Substitutions in a minibinder against an Hpt domain-containing protein

Our target was an Hpt domain-containing protein from Cytophagales, and the sequence shown may be a single domain of it. The site lay across its helices, where a hydrophobic patch was bordered by charged and polar side chains.

Target sequence: MALLHPVGEHTIDHERLNKLHSGDRRQIISVFQLFLDEVLPDFLELEQGMQQQQWPEVADMAHKIVPWVGMVGLTSLETELRSLEKQAKHNPTTQSMTASWDRFKAGLDRTVPLLRQELARME

Starting binder, 64 residues: SRARRNRLAIRAAFQEAFDANEDPDDDNDDAFERMWFAALEAYRPLLEILEREDREYRRLGLPL

A model of the two together, with the target as the first chain:
Amino acid sequence: MALLHPVGEHTIDHERLNKLHSGDRRQIISVFQLFLDEVLPDFLELEQGMQQQQWPEVADMAHKIVPWVGMVGLTSLETELRSLEKQAKHNPTTQSMTASWDRFKAGLDRTVPLLRQELARME
Amino acid sequence: SRARRNRLAIRAAFQEAFDANEDPDDDNDDAFERMWFAALEAYRPLLEILEREDREYRRLGLPL
């Protein structure tokens, strides 16, 4: 038996996709398209907030993005982003926030190609 | 583009419904899931509209 999915800390959570979308392929495709086309650009603004140390703005943006990360099945990244939001609200330090963001961003960068592959398979 | 404007509108409707059902005192997986399902109820009718428009644009050879 050969598993083609990479061994790593972030994969697409198909159980969540089935639970949230009830096997509705058209809805899943729509959600993936919206995430890749409209939500991903928001991470650039979140990163700008990180660079400017605007922690309340970072928390607000993370709050709005978290549900979309979950809706495309990136459950472990959703958990990391919720943790980042909490840190931004509760006694943030530049060092802890930067470490948290770098970890999330690295995971996101590794999983975006997986989302594009899954979208292509469903289309 | 028209398609992009429509996606932004559906995203805004989703976000409004999601926020309206948020319980700031209850952040467990079950509460978060309820917020998702409530927001998806707002999402699905708009998705049907967009799919109908997409089918018409494809039939006419128009850009999406």

The binder covered this site with two helices and the loop between them. The patch included target Leu20, Pro67, Trp68 and Met71, with acidic Asp37, Glu38 and Asp42 facing the binder's first helix. Every structure and outcome here reflects a computer prediction, and none was measured in a laboratory. Each trial was built on, and compared with, the best design so far, which we will call the baseline.

Trial 1. E48Q appeared to impair predicted binding. Position 48, in the binder's second helix, had no lasting contact with the target as either glutamate or glutamine. Elsewhere, binder Trp36 lost its hydrogen bond to the backbone of target Pro67, but nothing at the substituted position explained the result. We leave this variant behind.

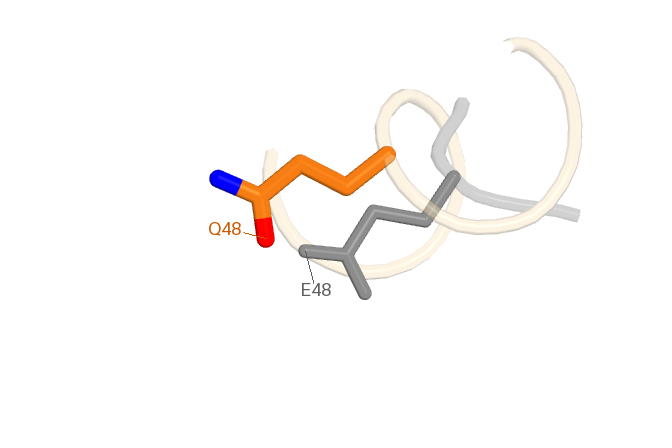
E48Q, with no target residue near enough to draw; in the close-ups, the old side chain is gray, the new one orange and target residues blue. Here and below, any dashes link polar atoms that lie close in one sampled model; the text follows the consensus of the predictions, so the two can differ.

Trial 2. With F14D in place, the predictions left the baseline by far the better binder. Phe14, in the binder's first helix, had rested against target Pro67, Trp68 and Met71, and the aspartate variant could not be placed reliably on the target. A short, charged side chain was probably a poor partner for this nonpolar surface. Phe14 stayed.

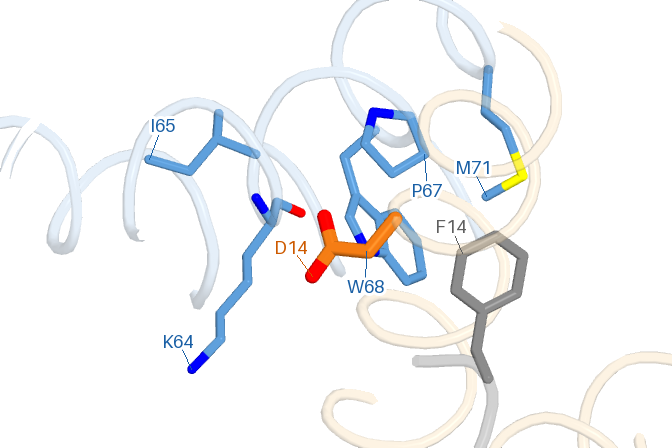
F14D laid onto the earlier design's pose, with target Lys64, Ile65, Pro67, Trp68 and Met71.

Trial 3. For R4Q, the computed effect on binding was unfavorable. Arg4, early in the binder's first helix, had lain against target Glu38 and formed a salt bridge with it. Glutamine, shorter and uncharged, made no persistent contact, which suggested that reach and positive charge were useful here. Arg4 was retained.

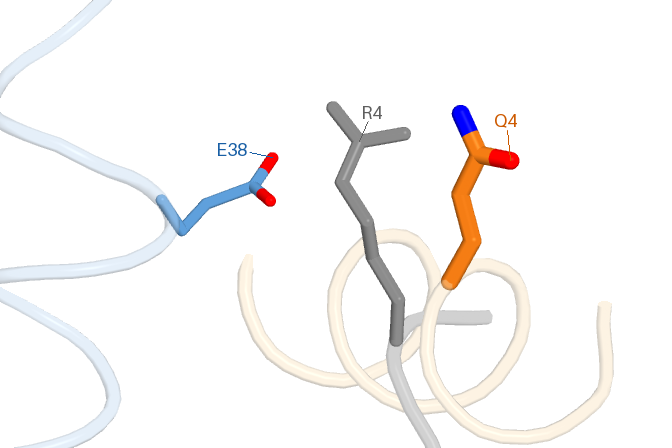
R4Q beside target Glu38.

Trial 4. Carrying E33D, the binder formed a weaker modelled interaction than the baseline, which stood. Glu33, in its second helix, had packed against target Lys19 and paired with its charge. Aspartate only grazed target Arg16, and binder Trp36, Tyr43 and Arg44 also lost contacts. The charge was unchanged, so the shorter side chain was the likely difficulty.

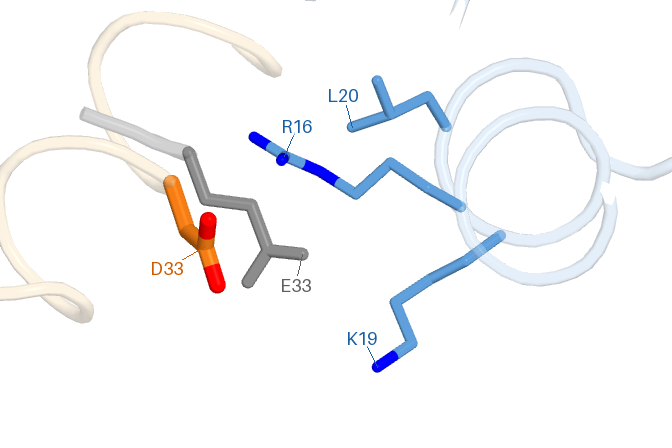
E33D with target Arg16, Lys19 and Leu20.

Trial 5. The E33W substitution hurt predicted binding and was dropped. Tryptophan spread over target Arg16, Lys19 and Leu20, but could not replace the salt bridge to Lys19. Nearby, binder Asp29 parted from target Arg82, and binder Phe32 from target Val66 and Glu78. The added surface apparently did not repay those losses.

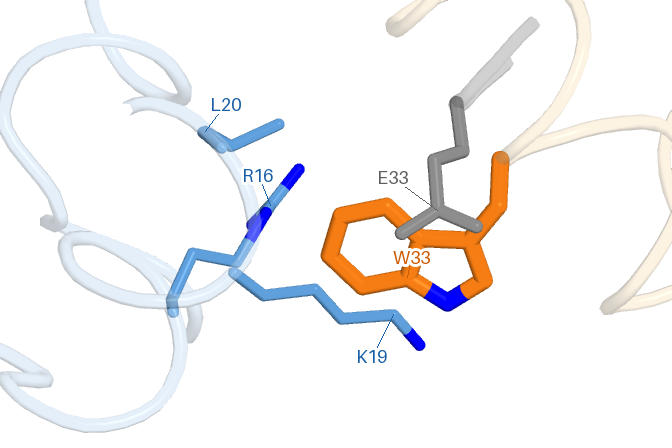
E33W with target Arg16, Lys19 and Leu20.

Trial 6. In the variant with R4H and R44I, the modelled interaction was weakened. Binder His4 offered target Glu38 a hydrogen bond in place of a salt bridge. In the second helix, Ile44 still touched target Gln27 but lacked arginine's hydrogen bond to it. Either loss could have mattered, and neither substitution was kept.

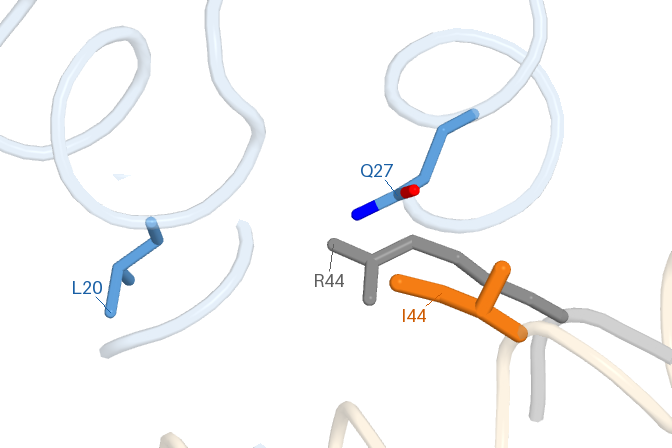
R44I with target Leu20 and Gln27.

Trial 7. F18V appeared to weaken binding in the predictions. Both side chains reached target Pro67 from the binder's first helix, although valine presumably covered the proline less fully than an aromatic ring. Hydrogen bonds also disappeared between binder Trp36 and the backbone of target Pro67, and between binder Tyr43 and target Ser30. Phe18 remained.

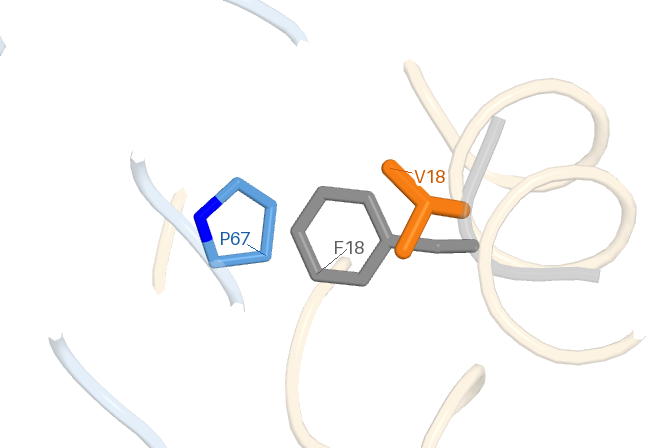
F18V beside target Pro67.

Trial 8. Once N28S was made, the baseline was outperformed in predicted binding. Asn28, in the binder's loop, had made no regular contact, and serine only brushed target Arg82. Binder Arg7, Ile10 and Phe18 gained packing against target Gln33, Leu34 and His63 respectively, while binder Asp27 lost its salt bridge to target Lys86 and binder Glu33 came away from target Lys19. The benefit may have been indirect, through the shape of the loop. This variant became the baseline.

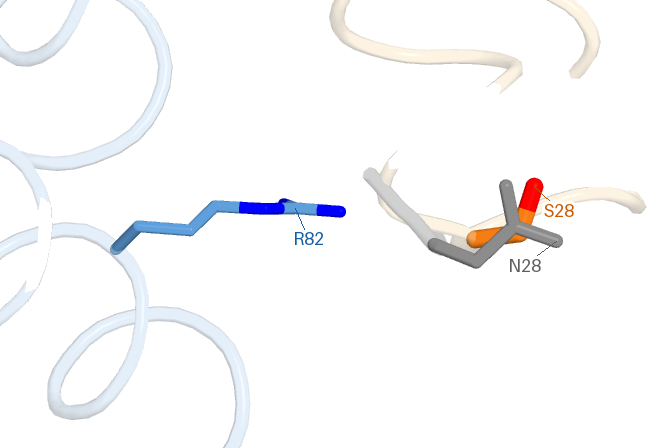
N28S near target Arg82, with the old binder laid onto the new pose.

Trial 9. For R11F with Q15W, the predicted effect was strongly unfavorable, and both were discarded. In the binder's first helix, Arg11 had touched target Leu34, Val39 and Trp68, hydrogen-bonded to the Glu38 backbone and formed a salt bridge with Asp42. Phenylalanine kept only Val39 and Trp68. Binder Trp15 added target Pro67 and Trp68 to glutamine's contact with Lys64. Losing arginine's polar bonds was a plausible cause, but neither substitution was tried alone.

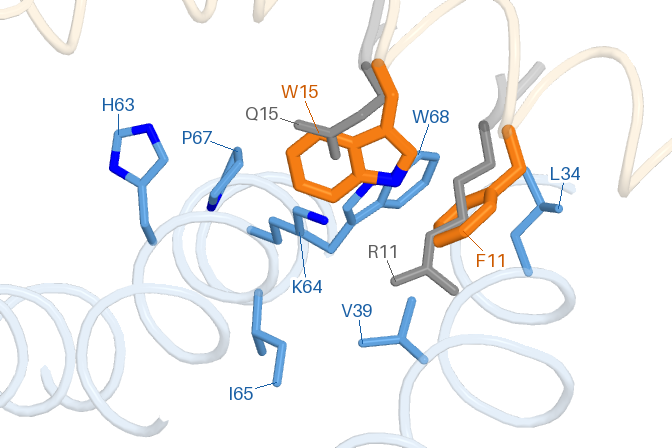
R11F and Q15W with target residues including Leu34, Val39, Lys64, Pro67 and Trp68.

Trial 10. Carrying D29N and L40W, both in its second helix, the binder formed a far weaker computed interaction than the baseline. Asp29 had formed salt bridges with target Arg82 and Lys86, whereas asparagine scarcely reached Arg82. Leu40 had touched target Met71, and tryptophan added His21, Gln27, Val31 and a hydrogen bond to the Leu20 backbone. Lost charge, excess bulk or both may have outweighed those additions. The baseline stood.

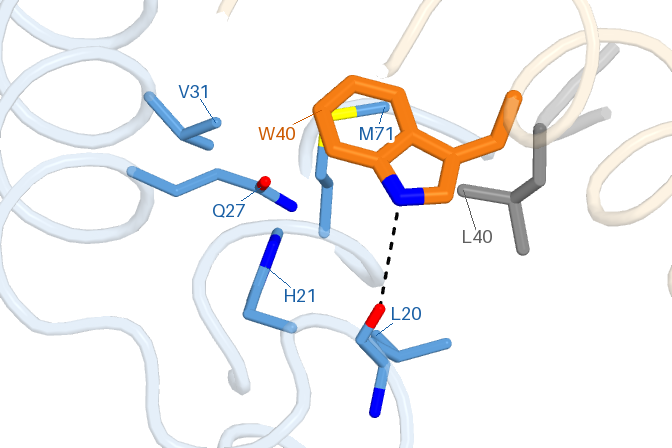
L40W with target Leu20, His21, Gln27, Val31 and Met71.

Trial 11. The E33D substitution, now alongside Ser28, was about neutral for predicted binding and was not adopted. Neither acid held a contact with the target, although binder Trp36 lost touch with target Arg16. Compare this with trial 4: this time glutamate had no salt bridge to lose, which probably made shortening it harmless.

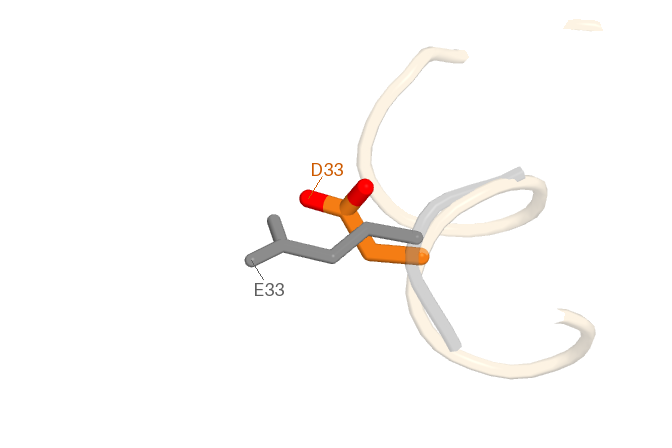
E33D, with no target residue close enough to show.

Trial 12. In the R4F variant, the predicted interaction was weakened, so arginine stayed. Phenylalanine lay against target Glu38 but could not pair with its charge. Notice that every replacement for binder Arg4 so far had removed this salt bridge, which pointed to a preference for positive charge over simple contact.

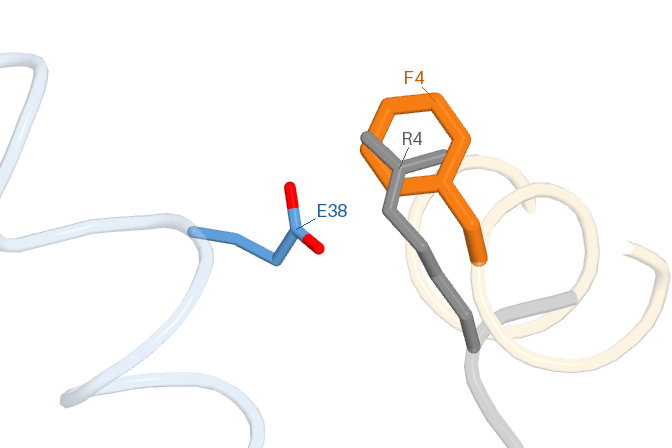
R4F beside target Glu38.

Trial 13. Q15M appeared to improve modelled binding and joined the baseline. Binder Gln15 had touched only target Lys64, and methionine extended to Pro67 and Trp68. Binder Asp19 also replaced Glu22 as the hydrogen-bond partner of target His63. A flexible, nonpolar side chain seemed to suit this edge of the patch. Tryptophan had reached the same residues in trial 9, but its own effect could not be separated from that of R11F.

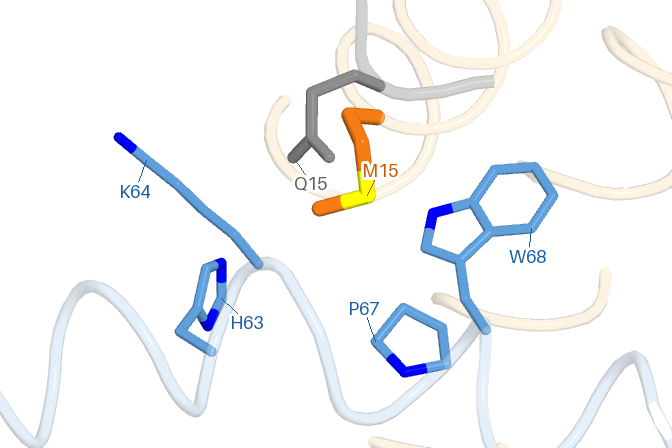
Q15M with target His63, Lys64, Pro67 and Trp68.

Trial 14. When E33D was made on the design carrying Met15, the baseline was roughly matched in predicted binding. Again, neither side chain engaged the target consistently, and no other contacts shifted. Length seemed to matter little while this position had no partner. Glu33 was kept.

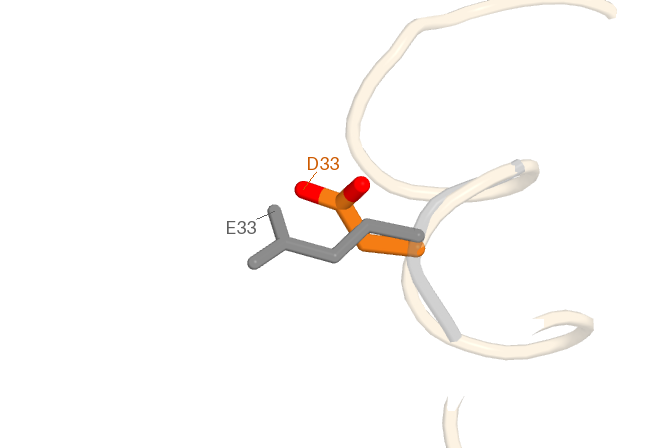
E33D, with no target residue within drawing range.

Trial 15. For D30E with W36T, the computed effect on binding was favorable, and both entered the baseline. In the binder's second helix, position 30 had no stable contact before or after. Trp36 had covered target Leu20, Pro67, Gly70 and Met71 and hydrogen-bonded to Glu78, while threonine kept only Met71. However, binder Phe32 gained packing against target Pro67, and binder Asp27 and Glu33 gained salt bridges to target Lys86 and Arg16 respectively. A smaller residue may have let its neighbors settle, but the credit belonged to the pair.

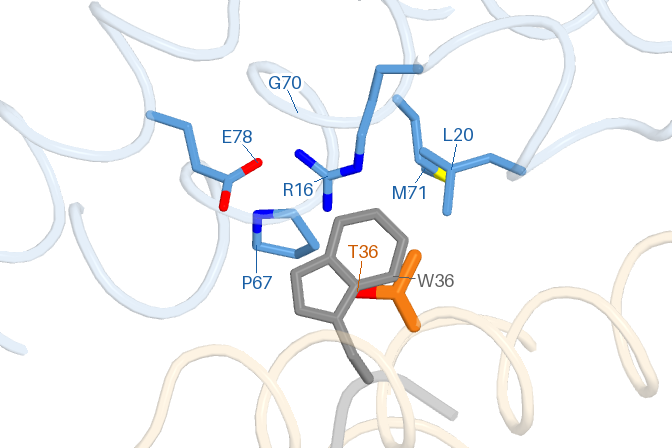
W36T with target Arg16, Leu20, Pro67, Gly70, Met71 and Glu78.

Trial 16. Carrying I10L, the binder formed a stronger predicted interaction than the baseline, and the substitution was carried forward. Ile10, in the first helix, had skimmed target Leu34, and leucine lightly touched both Leu34 and Ser30. Around it, binder Arg7 gained packing against target Leu34 and Asp37, and binder Tyr43 against target Ser30. Leucine's different branching, or its greater preference for helices, may have helped seat those residues.

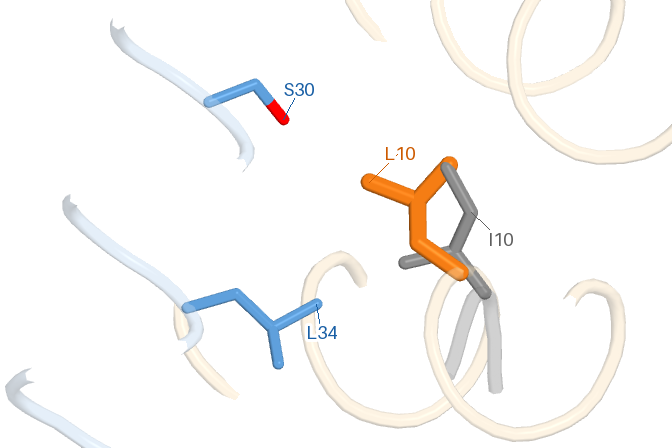
I10L with target Ser30 and Leu34.

Trial 17. The Y43H substitution badly hurt predicted binding. Tyr43, in the binder's second helix, had hydrogen-bonded to target Ser30 and nestled against Ser30, Val31 and Trp68. Histidine maintained none of this, and new contacts elsewhere did not compensate. The smaller, more polar ring probably could not span the hydrophobic surface and reach the serine. Tyr43 stayed.

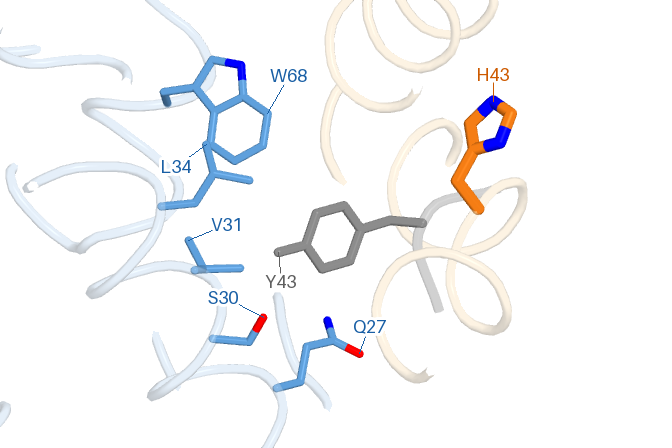
Y43H with target Gln27, Ser30, Val31, Leu34 and Trp68.

Trial 18. In the F18W variant, the modelled interaction was essentially preserved. Tryptophan sat against target Pro67 as phenylalanine had. Among other shifts, binder Met15 regained target Trp68, while binder Asp27 lost target Lys86. Taken with F18V, this suggested that the position preferred an aromatic ring but gained little from a larger one. The baseline kept Phe18.

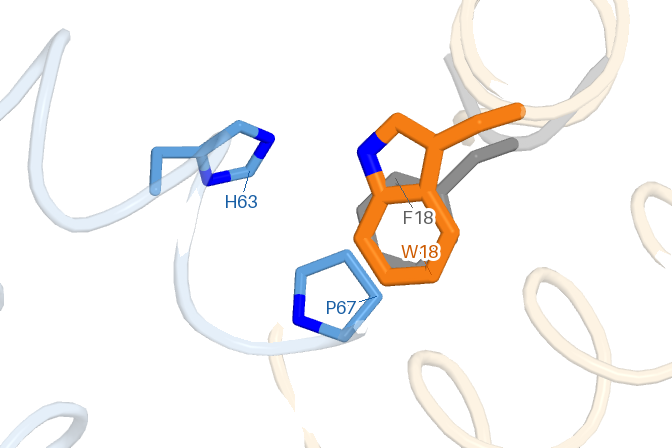
F18W with target His63 and Pro67.

The best design overall was therefore the one from trial 16, carrying I10L, Q15M, N28S, D30E and W36T. Its predicted binding was far better than that of the starting design, and its interface was modelled with confidence.

Final sequence: SRARRNRLALRAAFMEAFDANEDPDDDSDEAFERMTFAALEAYRPLLEILEREDREYRRLGLPL

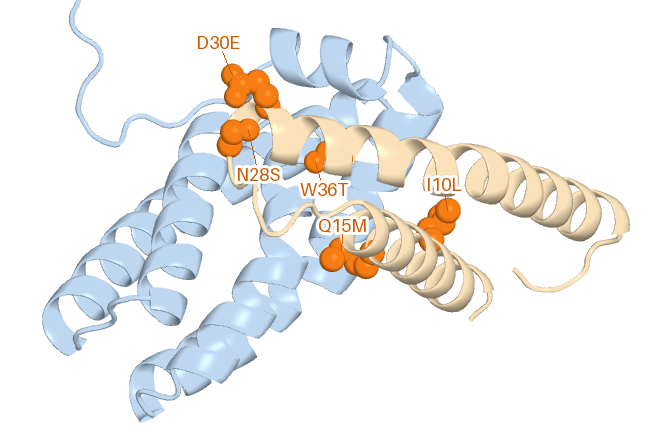
The whole final complex, with the target pale blue, the binder pale orange and the side chains that differ from the start as orange spheres.

So what did this target want from a binder? At the center, the predictions favored aromatic side chains: binder Phe14 over target Pro67, Trp68 and Met71, phenylalanine or tryptophan at binder position 18, and binder Tyr43, which combined packing with a hydrogen bond to target Ser30. Around these, they favored methionine at 15, leucine at 10, serine at 28 in the loop, and threonine at 36 together with glutamate at 30.

At the rim, they favored complementary charges, with binder Arg4 facing target Glu38 and glutamate at 33 where it could reach target Lys19. Binder Arg11 opposite target Asp42, and binder Asp29 opposite target Arg82, also looked worth keeping, although that evidence came from paired substitutions. The predictions argued against putting an acid on the hydrophobic patch, shrinking the side chains at 18 and 43, or trading salt bridges for bulky rings. Several larger side chains touched more of the target in designs that were nonetheless expected to bind less well.